The target was a bacterial tRNA (cytidine(34)-2'-O)-methyltransferase.

Target sequence: MFHIVLYQPEIPPNTGNIIRLCANTGAQLHLIHPLGFSLQEKALRRAGLDYHEWACISQYENWDTFILQHQQKQIYACSASAEKCYSKVQYASEDMFLFGPESNGLPKEIVQKFTSLFIPMREHNRSLNLSNAVAVILYEAWRQLGFT

Starting nanobody, numbered sequentially along the chain: EVQLVESGGGLVQPGGSLRLSCAASGFTDGLLAMAWFRQAPGKEREGVSGIVTIIDITYYADSVKGRFTISSDNAKNTVYLQMNSLRPEDTAVYYCARSTVLNPGILEPEYVGYWGKGTLVTVSS

All structures and effects on binding described here were computed, not measured.

Grafting F27Q+L102I onto the starting nanobody, the first reference, greatly loosened its predicted grip. F27 in CDR1 had rested against target E61, and L102 in CDR3 against target W54 and I57. The mutant could not be placed reliably on the target, and neither substitution could be blamed individually.

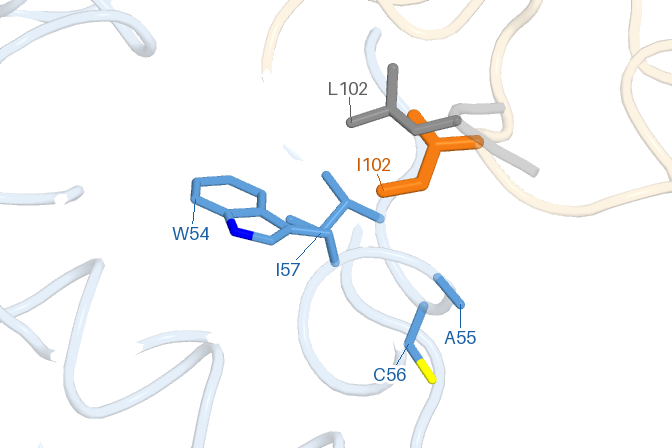
L102I near target W54, A55 and I57, with the old side chain gray, the new one orange and target residues blue. Throughout, dashed lines are the polar contacts of just the one model drawn; a bond that most other predictions lack is treated as absent in the text.

Carrying R98Y, the binder was expected to attach far less firmly. R98 in CDR3 had formed a salt bridge with target E61 and a hydrogen bond with target Q59. No dependable pose emerged with tyrosine, whose rigid ring may have been hard to accommodate.

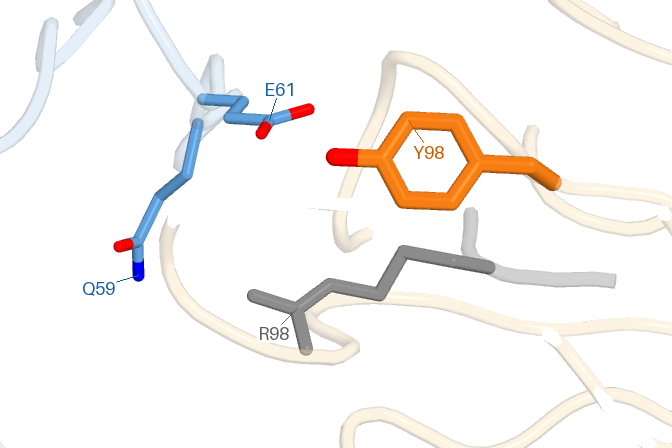
R98Y beside target Q59 and E61.

L102N outperformed the reference by a wide computed margin and replaced it. Leucine had packed against target W54 and I57, whereas asparagine hydrogen-bonded to the target's I57 backbone and to Q59. Binder T100 also gained a hydrogen bond to target Q69, although R98 and Y114 each lost one. An exposed strand offers polar partners, which a short amide probably used better than a hydrocarbon could.

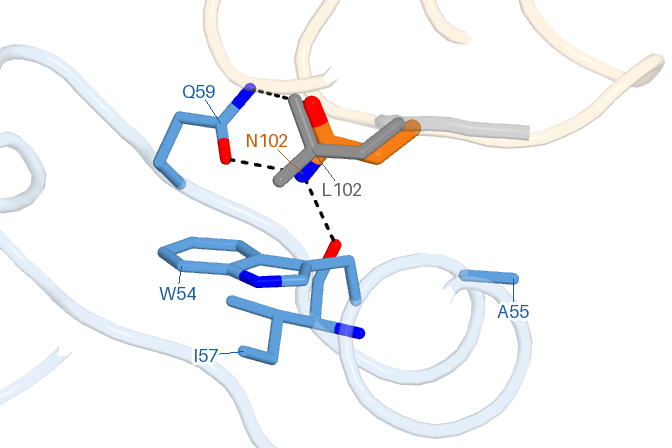
L102N among target W54, A55, I57 and Q59.

I'd call D29G a predicted loss for binding. D29 in CDR1 had lain against target H33 and S38, hydrogen-bonding to S38 and the L39 backbone. Glycine kept no steady contact, and binder N102 also lost its bond to target Q59. The carboxylate seemed to anchor CDR1 to this target loop.

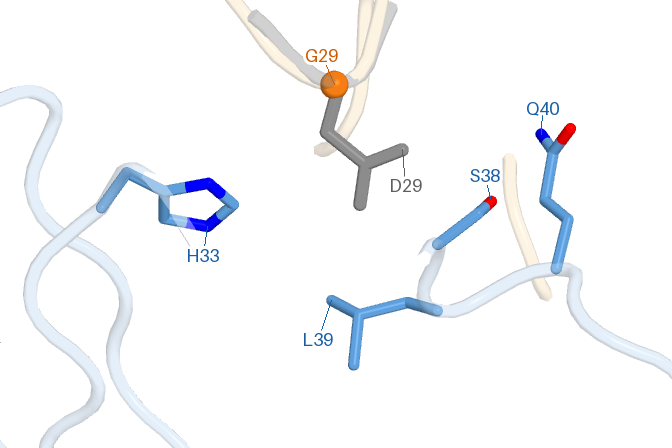
D29G near target H33, S38, L39 and Q40.

The prediction for T100V+N102L was a large setback. In CDR3, valine kept the backbone pairing with target Q59 and the packing on Y60, but had no hydroxyl to offer Q69. Leucine returned to target W54 and I57 and bonded to the I57 backbone, yet lost the bond to Q59. Undoing the earlier gain at 102 could have explained much of the drop, so valine's share was uncertain.

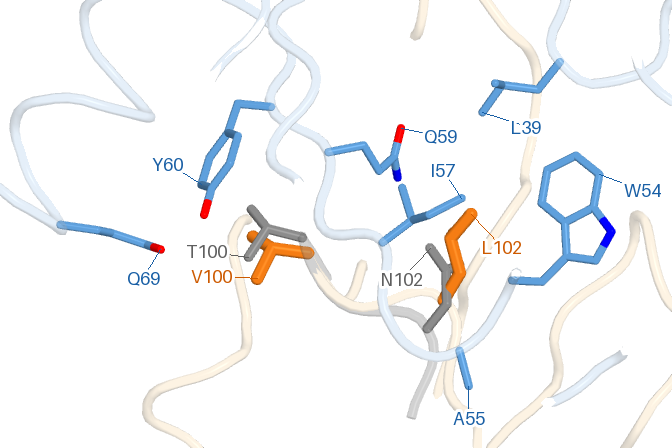
T100V+N102L with target W54, I57, Q59, Y60 and Q69.

Introducing T100G weakened the modelled grip. Threonine had engaged target Q59, Y60 and Q69, while glycine paired with the E61 backbone instead. The pose shifted: binder N102 took over the pairing with target Q59, and CDR1 lost contacts with target H33 and E61. A side chain at 100 apparently helped hold CDR3 in register along the strand.

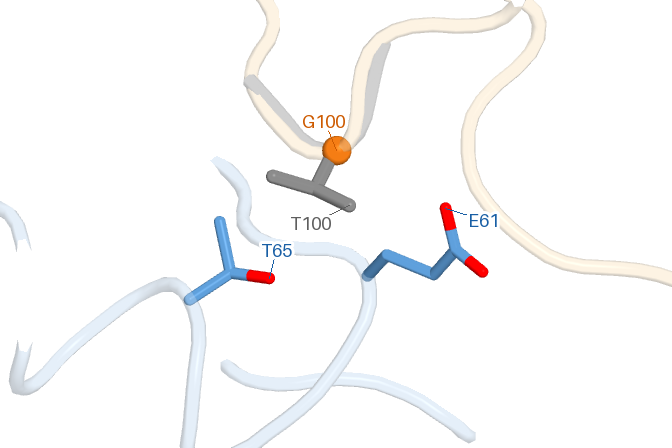
T100G near target E61 and T65, with the old binder laid onto the new pose.

With A33P, attachment was predicted to be much weaker. Both residues only grazed target Q59, but binder D29 lost its hydrogen bonds to target S38 and the L39 backbone. Proline restricts the backbone and lacks an amide hydrogen, so it may have distorted CDR1 from the loop's end.

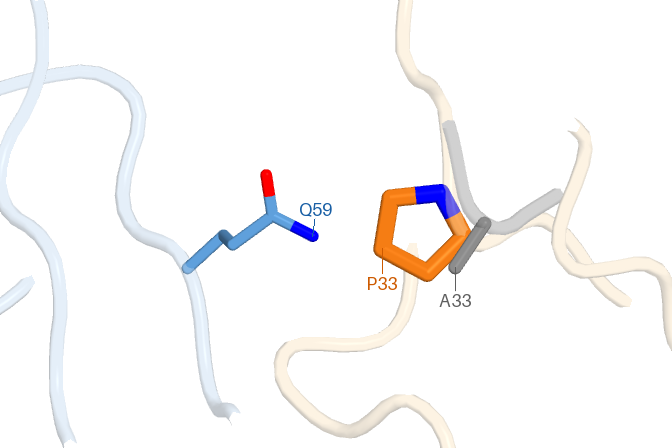
A33P beside target Q59.

I54G+T100V fell far short of the reference in the calculations. I54 in CDR2 had packed against target L39, Q40 and W54, and T100 had hydrogen-bonded to target Q69. The pair removed a hydrophobic side chain and a hydroxyl at once, leaving no credible pose from which to separate their effects.

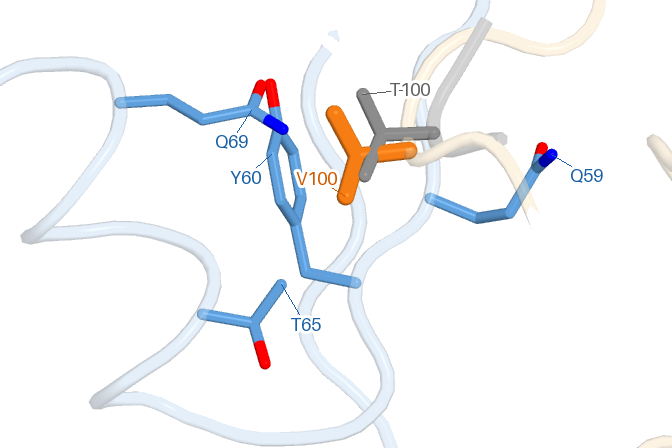
T100V near target Q59, Y60, T65 and Q69, with the mutant laid onto the earlier design's pose.

I'd count N102Q as a heavy loss for predicted binding. Glutamine still bonded to target Q59 but no longer to the I57 backbone, and binder L32 lost its packing on target L39 and Q59. One extra methylene probably put the amide out of position, suggesting that length mattered as much as polarity.

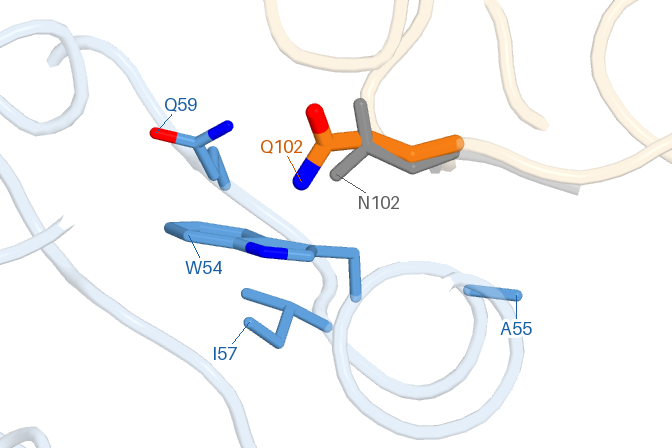
N102Q among target W54, A55, I57 and Q59.

Y114W came out as roughly neutral in the prediction and was not kept. Y114 in CDR3 had packed on target E61 and hydrogen-bonded to N62, whereas tryptophan only brushed these residues and T65. The tyrosine's contacts therefore seemed to contribute little.

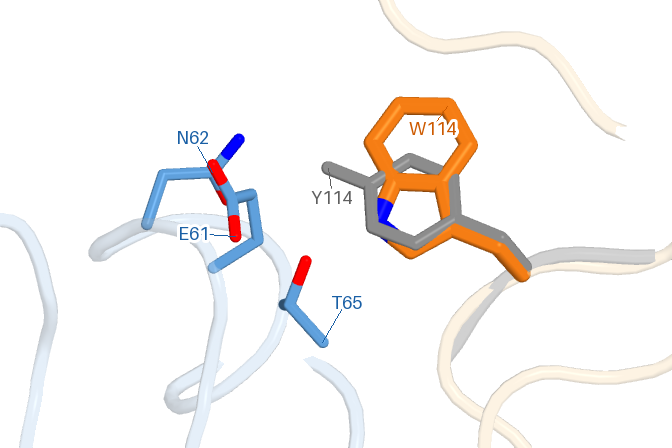
Y114W near target E61, N62 and T65.

Placing Y59D in the reference sharply loosened its computed hold. Binder Y59 in CDR2 had hydrogen-bonded to target Y51. Aspartate made no lasting contact, and binder L32 came away from target L39. A short, charged side chain was presumably a poor substitute for a ring beside this aromatic patch.

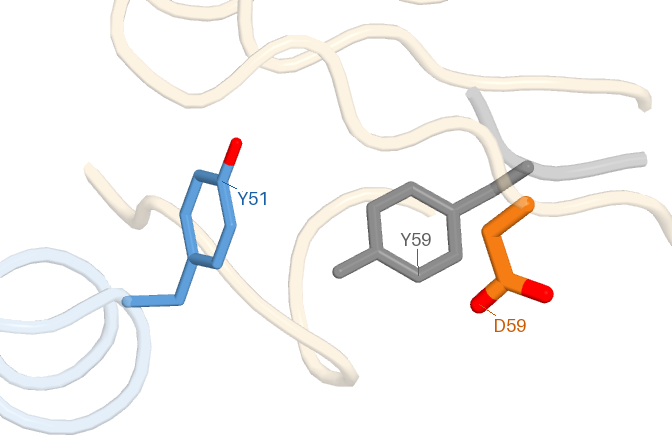
Y59D beside target Y51.

Bearing T28Y+T100S, the binder was expected to attach more firmly, and this mutant became the reference. In CDR1, tyrosine traded threonine's side-chain hydrogen bonds to target H33 and E61 for packing on H33 and P34, keeping the backbone bond to E61. Serine preserved the contacts with target Q59, Y60 and Q69 and added another backbone hydrogen bond to Q59. Ring packing and a slimmer hydroxyl-bearing residue were both plausible benefits, but neither was tested alone.

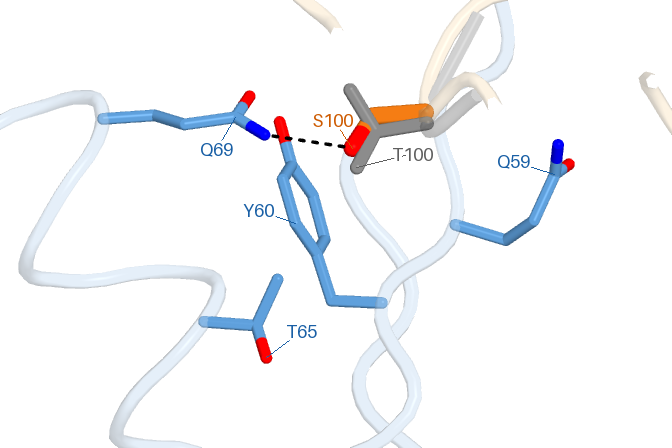
T100S with target Q59, Y60, T65 and Q69.

F27N+R98K badly underperformed the reference in the model. F27 had packed on target E61 and R98 had formed a salt bridge with it, but both replacements hardly reached it. The pose moved, and binder Y28 lost its hold on target H33, P34 and E61. Keeping a positive charge at 98 did not preserve the arrangement, though either substitution might have upset it.

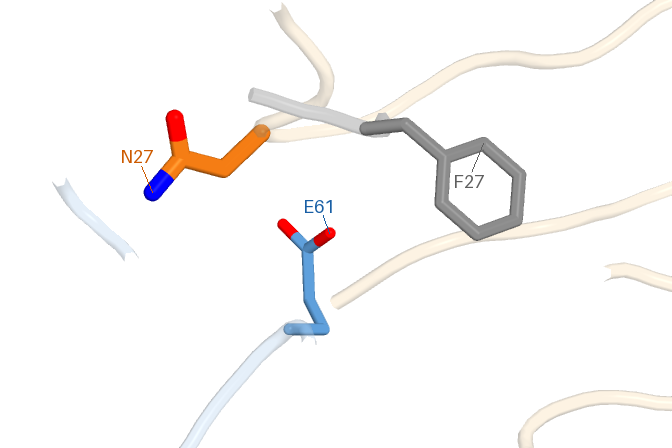
F27N beside target E61.

I'd rate I54S+N102W a severe predicted loss. Serine replaced the isoleucine that had covered target L39 and W54, while tryptophan replaced the amide bonded to target I57 and Q59. No trustworthy pose was found. Lost hydrophobic contact, crowding at the strand, or both could have been responsible.

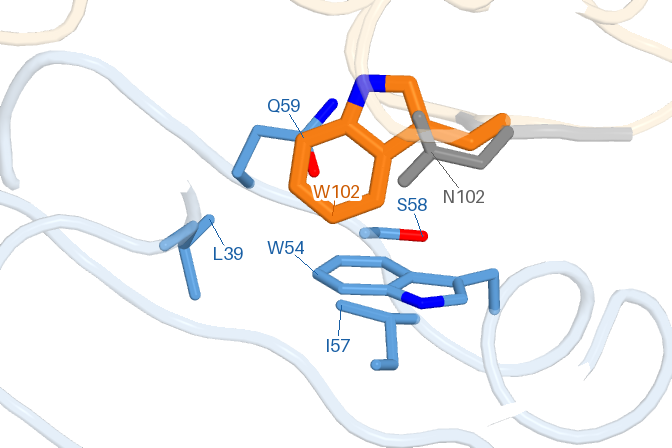
N102W near target W54, I57, S58 and Q59, with the mutant laid onto the earlier design's pose.

The computed verdict on F27I was little change, so the reference stayed. Isoleucine made only glancing contact with target E61, where phenylalanine had packed, but binder V2, Y28 and R98 gained packing on that residue. These neighbors may have compensated, making an aromatic ring at 27 dispensable.

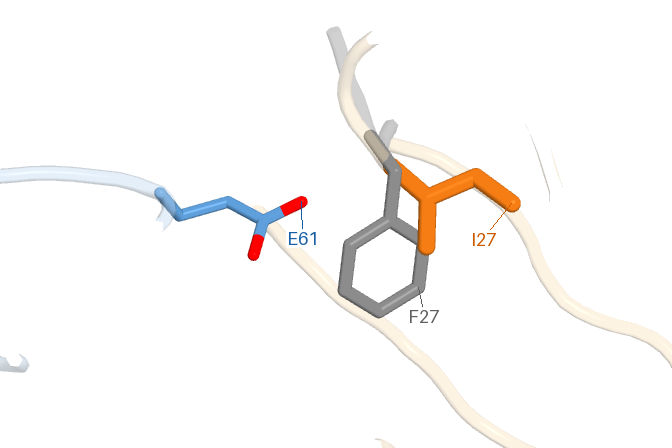
F27I beside target E61.

Grafting R98S onto the reference improved its predicted grip, and the substitution was carried forward. Serine gave up the salt bridge to target E61 and made no steady contact itself. However, binder S99 and V112 gained backbone hydrogen bonds to target Q59 and Q69, respectively, and Y114 packed on target T65. Given the earlier result with tyrosine, a small residue may have let CDR3 settle more closely, outweighing the lost ion pair.

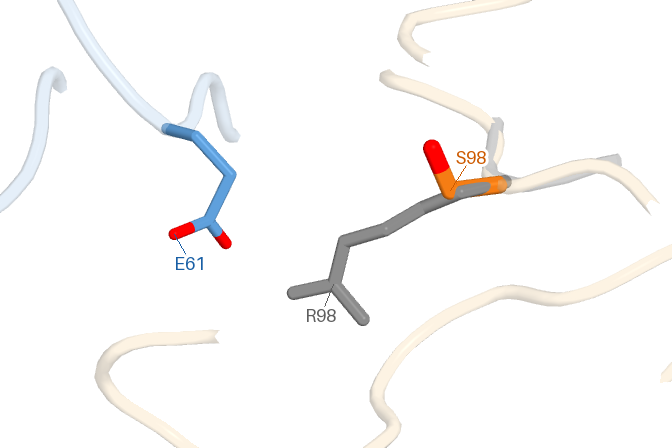
R98S beside target E61.

Carrying S99Q, the binder was predicted to hold on far less firmly. S99 in CDR3 had bonded to target Q59 through its backbone, and the mutant had no reliable pose. Glutamine could in principle make the same bond, so the contacts did not explain the loss, although its bulk may have disturbed the loop.

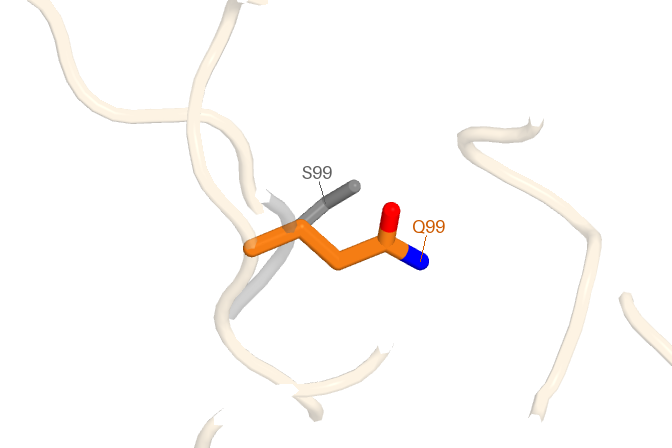
S99Q, with the mutant laid onto the earlier design's pose and no target residue close enough to be drawn.

The best design was thus T28Y+R98S+T100S+L102N, which had a confidently modelled interface and far better predicted binding than the start.

Final sequence: EVQLVESGGGLVQPGGSLRLSCAASGFYDGLLAMAWFRQAPGKEREGVSGIVTIIDITYYADSVKGRFTISSDNAKNTVYLQMNSLRPEDTAVYYCASSSVNNPGILEPEYVGYWGKGTLVTVSS

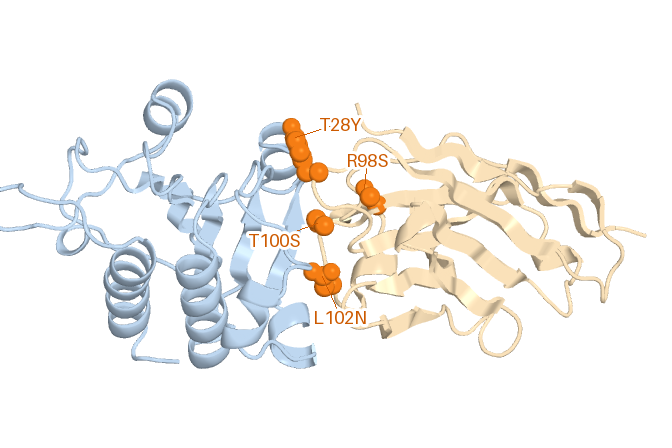
The final complex, with the target pale blue, the binder pale orange and side chains that differ from the start as orange spheres.

Overall, the predictions favored a CDR3 of small polar residues fitted along the target's I57–Y60 strand. Asparagine at binder 102 gave the clearest gain, reaching both the target's I57 backbone and Q59, and it outdid leucine and glutamine. The best designs kept a hydroxyl at 100 for target Q69, and serine was preferred to larger residues at 98 and 99.

On either side, the favored binder kept D29 for the target's S38–Q40 loop, Y28 against target H33 and P34, and hydrophobic I54, I55 and I57 over the patch formed by target L39, Y51 and W54. Support for Y28 and I54 came only from paired substitutions, and binder I55 and I57 were never varied. Binder positions 27 and 114 tolerated isoleucine and tryptophan, respectively, and the salt bridge to target E61 was expendable. The predictions argued against glycine at binder 29 or 100, proline at 33, aspartate in place of Y59, and added bulk at 98, 99 or 102.